Client: My nanobody covers a patch of helices and loops, rich in aromatic side chains, on the probable esterase KAI2.

Target: MGIVEEAHNVKILGSGEQTVVLAHGFGTDQSVWKHLVPHLVDDYKIILFDNMGAGTTNPDYFDFERYSSLEGYAYDVIAILEDLKIPGCIYVGHSVSAMIGVTASIARPDLFTKLVTVSASP

Starting binder: EVQLVESGGGLVQAGGSLGLSCSASGLDLDLYLFGWYRQAPGKQREFVARIAFLGVTEYADTVKGRFTISRDNAKNTVYLQMNSLKPEDTAVYYCSSSDPFGNEYWGQGTLVTVSS

Predicted starting complex, target first:
Amino acid sequence: MGIVEEAHNVKILGSGEQTVVLAHGFGTDQSVWKHLVPHLVDDYKIILFDNMGAGTTNPDYFDFERYSSLEGYAYDVIAILEDLKIPGCIYVGHSVSAMIGVTASIARPDLFTKLVTVSASP
Amino acid sequence: EVQLVESGGGLVQAGGSLGLSCSASGLDLDLYLFGWYRQAPGKQREFVARIAFLGVTEYADTVKGRFTISRDNAKNTVYLQMNSLKPEDTAVYYCSSSDPFGNEYWGQGTLVTVSS
């Protein structure tokens, strides 16, 4: 497991030819997806991660300059996908993570097959 | 149009507390980074506190443990709670915001005077 995967507490669940990335929002971590995962795990490869700064991540890795726009978060998602050798994914973003997904897909449209926006708490 | 309006400034004695508010309009607060900066007379503007897009907070060393930044999306308001105030905290306090692309917006400021 590479450094970016370890820093973001990346978890891989389920199986399937299509990959779903679940990205948590403000003030939370990947555990918010606990009720959705059972509905996906039989049909999809699921990628869970913590955005940098979540309480579950090492606070020494948080750099306010890198994360002064959504680009820093978006670049991290791209790095996770590249480290995992995932050529394309369905990205599900809660709140601010929906916009992180949009930012990442503009930079690397090849990696994001579909973007799904979740406004309410999962 | 993004507008930031600070309020809550005033005169307070050393050791006292004061809460500042920043009313934000034209924003969805969970899509923006917010900060507080201050400028004392004859000095450069300095960082006080900020809250990142996903809720991580950072404080200047001079205010750590005394000041708390928070936000209330239902009220479109960002707060700075200032405790154990010192005369050197006297300044005009500015609310700032950055959008997802890094563009910056600033309020007009609110004066805080701490008397000894």
């Amino acid at each position: 497991m590479g450094i970016v995967e370890e820093a973001h507490n990346v978890k891989i669940l389920g199986s399937g030819e299509q990959t779903v990335v679940l990205a948590h929002g403000f003030g939370t971590d990947q555990s918010v997806w606990k009720h959705l995962v059972p509905h996906l795990v039989d049909d999809y490869k699921i990628i869970l991660f913590d955005n940098m700064g979540a309480g579950t991540t090492n606070p020494d890795y948080f750099d306010f300059e890198r994360y002064s726009s959504l680009e820093g978060y978006a670049y991290d998602v791209i790095a996770i996908l590249e480290d995992l050798k995932i050529p394309g994914c369905i990205y599900v973003g809660h709140s601010v993570s929906a916009m992180i997904g949009v930012t990442a897909s503009i930079a690397r449209p090849d990696l994001f097959t579909k973007l799904v926006t979740v406004s309410a708490s999962p | 149009e993004v507008q930031l309006v600070e309020s809550g400034g005033g005169l307070v004695q050393a050791g006292g507390s004061l809460g500042l508010s920043c009313s934000a309009s034209g924003l969805d607060l969970d899509l923006y980074l917010f900060g507080w900066y201050r400028q004392a007379p004859g000095k450069q503007r300095e960082f006080v506190a900020r809250i990142a897009f996903l809720g991580v907070t950072e404080y200047a060393d001079t205010v750590k443990g005394r000041f708390t930044i928070s936000r209330d999306n239902a009220k479109n308001t960002v707060y700075l709670q200032m405790n154990s105030l010192k005369p050197e905290d006297t300044a005009v306090y500015y609310c700032s915001s950055s959008d997802p692309f890094g563009n910056e917006y600033w309020g007009q400021g609110t004066l805080v005077t701490v008397s000894s």

Consultant: Numbering runs sequentially along each chain, without an antibody scheme. All structures and binding effects here are computed, and none has been tested experimentally. Each round is compared with the parent sequence, the best design so far.

Client: Can G55→L/V56→Q/P100→S out-bind the starting design?

Consultant: No, it is predicted to fall short. Binder V56 rests against target G53, F62 and F64, and P100 against target L70. Polar replacements may weaken these contacts, but the variant cannot be placed reliably.

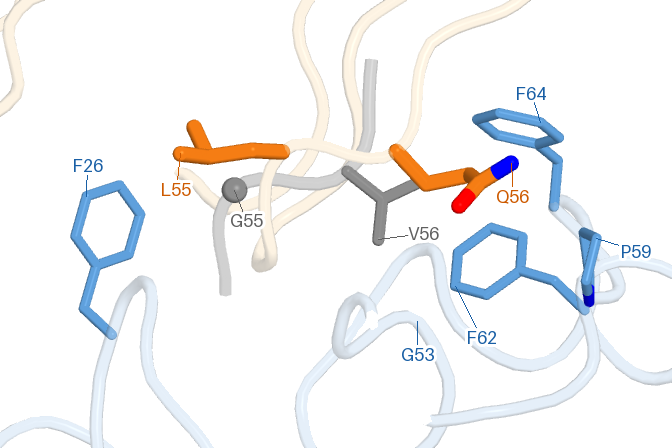
V56→Q/G55→L near target F26, F62 and F64, with old side chains gray, new ones orange and target residues blue. In every panel, a dashed line is a polar contact in that particular model; the text counts only contacts that most of the models share.

Client: Does A52→G/L54→F/P100→F disrupt association?

Consultant: No, predicted association is about the same, so the parent sequence stays. Binder L54 meets target G25, N51, Y73 and V96. Phenylalanine keeps positions 54 and 100 hydrophobic, which may suffice, though the new contacts are uncertain.

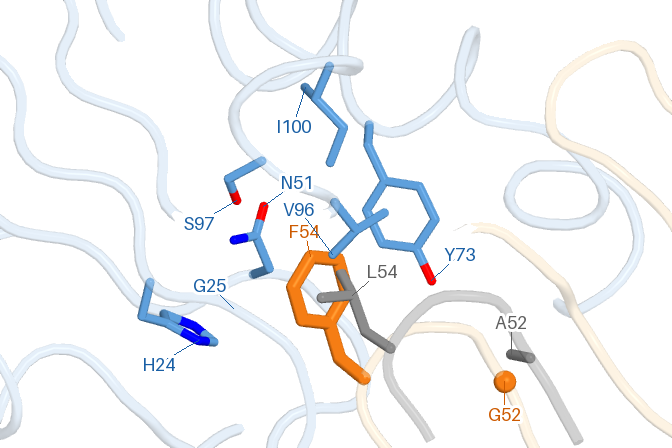
L54→F/A52→G near target G25, N51, Y73 and V96.

Client: Would F53→Y make the complex more or less stable?

Consultant: Less stable, by prediction. In CDR2, F53 lies against target S68, S69, L70 and Y73. The added hydroxyl may be costly to bury, although no dependable structure shows this.

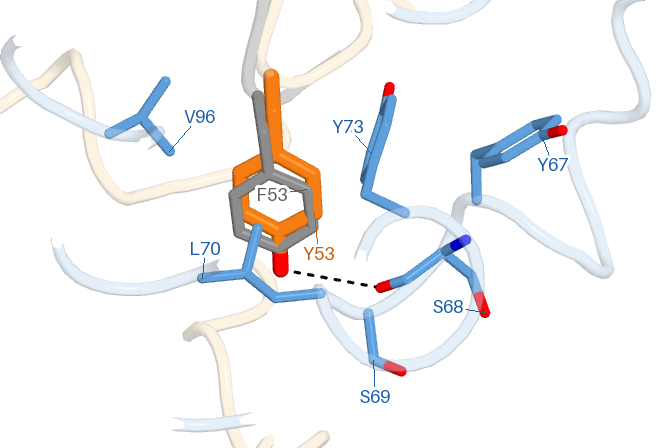
F53→Y near target S68, S69, L70 and Y73.

Client: Does D30→N/G55→W/V56→Y bind more tightly?

Consultant: No, modelled binding is weaker. Binder G55 grazes target F26, and D30 grazes target S95 and V96. Two large rings might crowd CDR2, but their placement is unresolved.

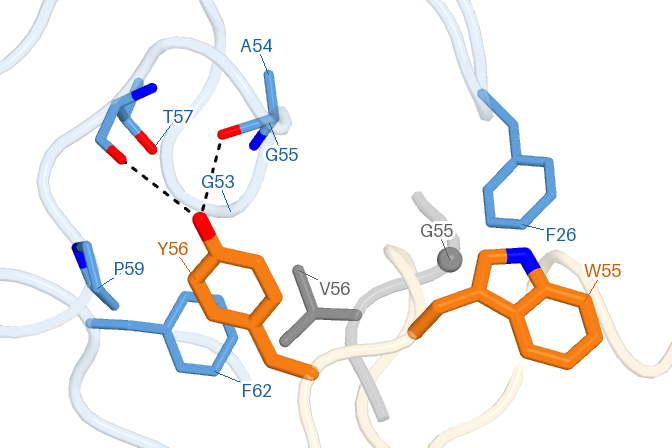
V56→Y/G55→W near target F26, G53 and F62.

Client: Can L54→N/T57→S/P100→R beat the parent sequence?

Consultant: No, it is expected to bind less well. Binder L54 and P100 offer nonpolar surface to target Y73 and L70 respectively. An amide and a charge plausibly suit those spots poorly, though the new arrangement is unclear.

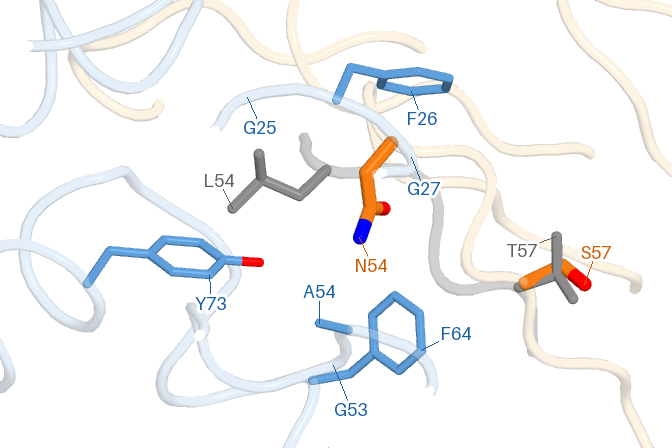
L54→N/T57→S overlaid on the parent's pose, near target G25, F64 and Y73.

Client: Does D30→V/A52→I/F53→T disrupt association?

Consultant: Yes, in the prediction it does. Threonine removes the binder ring lying against target L70 and Y73. That is a plausible cause, but three changes and an uncertain pose leave it unproven.

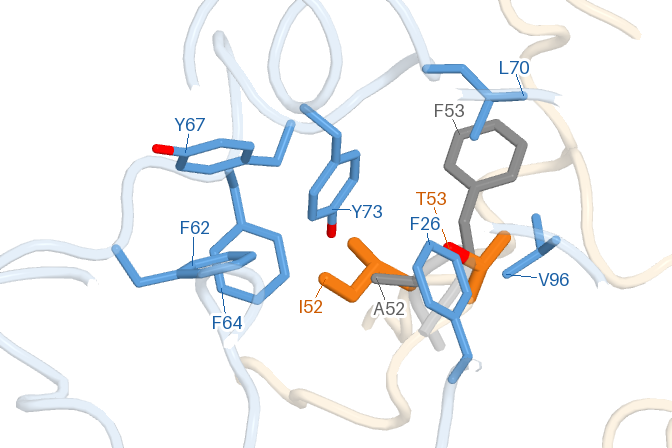
F53→T/A52→I near target F62, F64, L70 and Y73.

Client: With L31→Q/T57→R/G102→R, is the complex more or less stable?

Consultant: Less stable, as modelled. In CDR1, L31 makes hydrophobic contact with target V96 and M99, which glutamine may weaken. Both arginines replace residues at the interface's fringe, and where they settle is unknown.

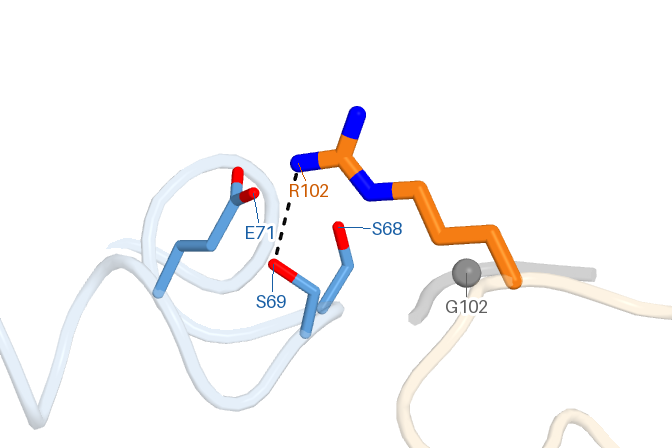
G102→R near target S68, S69 and E71.

Client: Does I51→S tighten binding?

Consultant: Yes, predicted binding is tighter, and this becomes the parent sequence. Binder I51 only brushes target F26, and serine makes no lasting contact, so the effect seems indirect, perhaps a resettling of the loops. Binder D30, L33 and F101 gain contact with target F26, S68 and M99 respectively. Meanwhile, L31 leaves target M99, A52 leaves target F64, and P100 loses its backbone hydrogen bond to target L70.

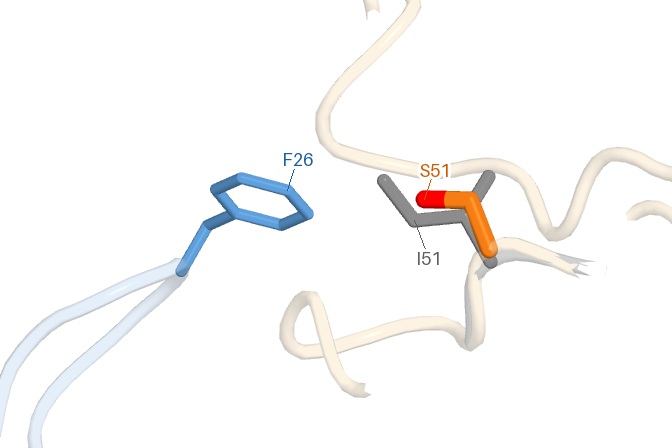
I51→S near target F26.

Client: Can L33→F/E58→D/F101→Y out-bind this new parent?

Consultant: No, it falls far short in the prediction. The original residues touch target S68, F64 and M99 respectively. Extra bulk at binder 33 or a hydroxyl at 101 could interfere, but no trustworthy pose settles it.

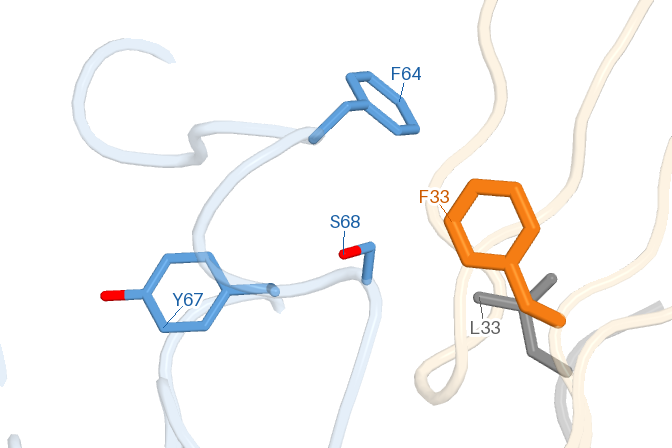
L33→F near target F64, Y67 and S68.

Client: Does L54→K/T57→Q/F101→R disrupt association?

Consultant: Yes, severe disruption is predicted. Positive charges replace the binder's hydrophobic contacts with target Y73, V96 and M99. Burying charge is usually expensive, although the variant's geometry is uncertain.

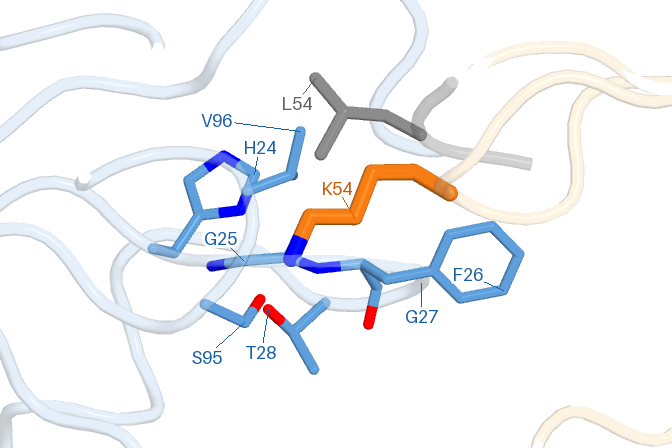
L54→K overlaid on the parent's pose, near target G25, G27 and V96.

Client: Would A52→Y/G55→V/P100→V leave the complex more or less stable?

Consultant: Far less stable, as computed. Binder A52 and G55 are small residues skimming target F26. Larger ones may crowd the site or strain the loop, though the model offers no clear placement.

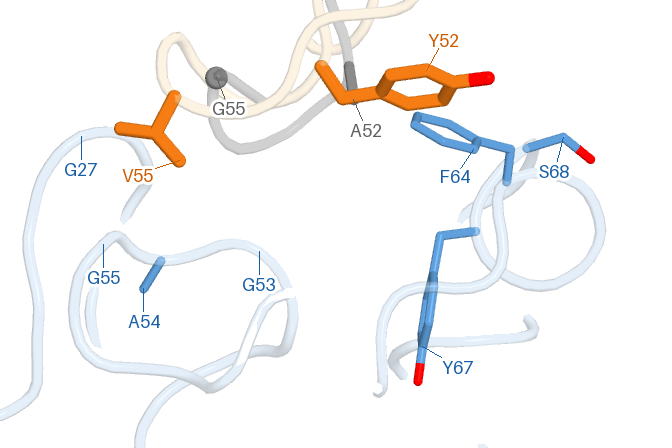
A52→Y/G55→V near target G27, G53, F64 and Y67.

Client: Does L54→I/V56→G/P100→I bind more tightly?

Consultant: Yes, modelled binding is tighter, and all three carry forward. Binder I54 keeps target G25, N51 and Y73 and the backbone hydrogen bond to G27, but loses V96. G56 retains only glancing contacts, while I100 in CDR3 still covers target L70.

Elsewhere, binder D30 trades target F26 for a hydrogen bond to S95, A52 regains target F64, and N73 reaches target F26. Binder F53 and F101 lose target S68 and M99 respectively. The interface seems to readjust, and no single change can take the credit.

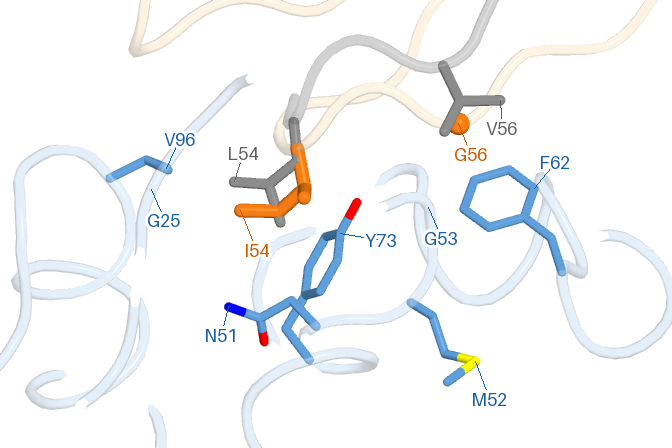
L54→I/V56→G near target G25, N51, F62 and Y73.

Client: Can R50→G out-bind that design?

Consultant: Yes, it is predicted to, and it is kept. Binder R50 lies against target F64, which glycine hardly reaches, but framework F47 now meets that ring. Removing the long, charged side chain may let the aromatics pair. Binder F53 also regains target S68, and D30 swaps target S95 for F26, which binder N73 leaves.

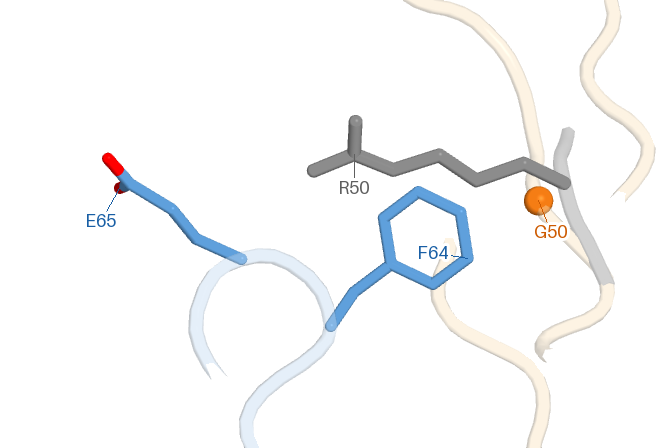
R50→G near target F64 and E65.

Client: Does G50→F/F53→W/G55→P disrupt association?

Consultant: Yes, predicted association is much poorer. Binder F53 already fits among target S68, S69, L70, Y73 and V96. Tryptophan may overfill that space, phenylalanine refills position 50, and proline restricts the backbone. Without a reliable structure, all remain suspects.

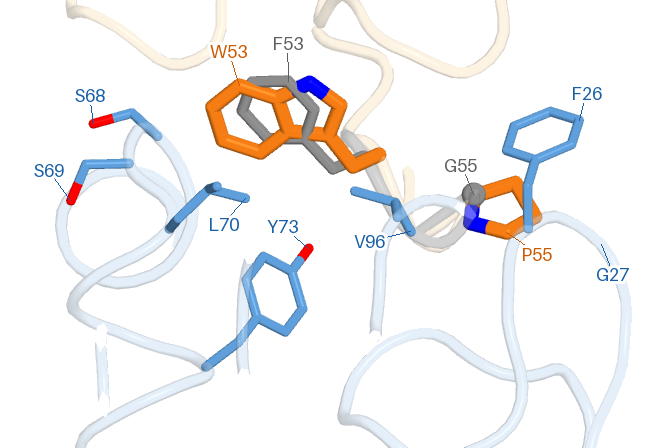
F53→W/G55→P near target F26, L70 and Y73.

Client: Is the complex more or less stable with L33→H/G56→V/I100→V?

Consultant: Much less stable, by prediction. Binder L33 contacts target F64 and S68, and I100 contacts target L70 and M99. Histidine adds polarity, while valine shortens 100 and restores bulk at 56. The new contacts are too uncertain to assign blame.

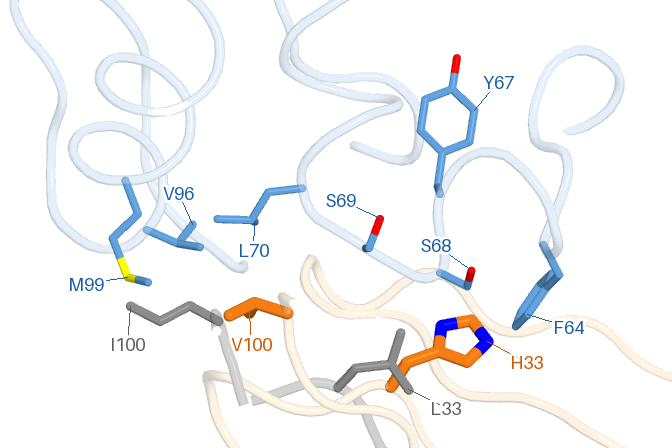
L33→H/I100→V near target F64, S68, L70 and M99.

Client: Does D30→S/A52→G/E58→D bind more tightly than the parent sequence?

Consultant: Yes, computed binding is tighter, and the changes stay. Binder S30 keeps target F26, while G52 only skims F62 and F64, where alanine sits closer. Binder D58 adds target F62, keeping its contact with F64 and a hydrogen bond to that backbone, though it remains near the like charge of target D63. Binder F53 loses target S68, and I54 loses a backbone hydrogen bond to target Y73.

Shorter side chains may allow a closer fit. However, A52→G also appears in a tied variant and E58→D in a far poorer one, so the credit belongs to the combination.

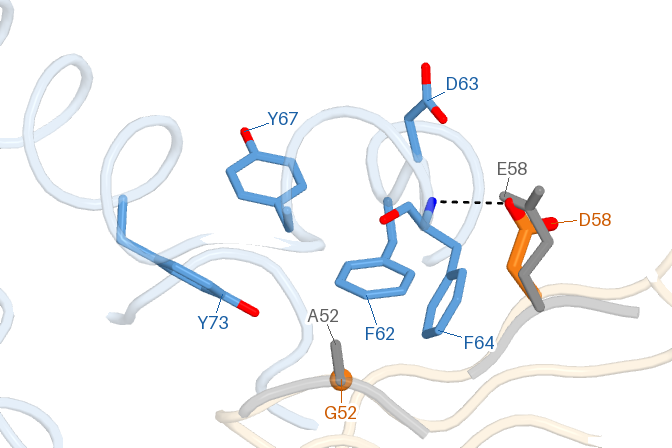
E58→D/A52→G near target F62, D63 and F64.

Client: Which design is best overall?

Consultant: That one, predicted to bind far better than the start. It carries D30→S/R50→G/I51→S/A52→G/L54→I/V56→G/E58→D/P100→I.

Final binder: EVQLVESGGGLVQAGGSLGLSCSASGLDLSLYLFGWYRQAPGKQREFVAGSGFIGGTDYADTVKGRFTISRDNAKNTVYLQMNSLKPEDTAVYYCSSSDIFGNEYWGQGTLVTVSS

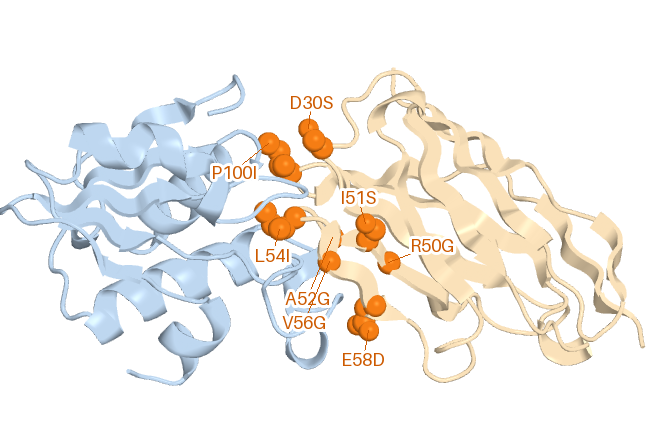
The final complex, with the target pale blue, the binder pale orange and changed side chains as orange spheres.

Client: What does this target want from a binder?

Consultant: The predictions favor a largely hydrophobic interface centered on CDR2: phenylalanine at 53 against target L70, Y73 and V96, and an aliphatic residue at 54 whose backbone bonds to target G27. Around them, binder L31 covers target V96, I100 covers L70 and M99, and binder L33 and F47 meet target F64. On the polar side, binder D58 bonds to the backbone of target F64, while binder S30 and R71 lie against target F26.

They also favor small residues nearby: glycine at 50 and serine at 51 individually, and glycine at 52 and 56 within combinations. They argue against replacing binder F53 or G55, and against polar or charged side chains at 31, 33, 54 and 100, though apart from F53→Y those warnings rest on grouped changes.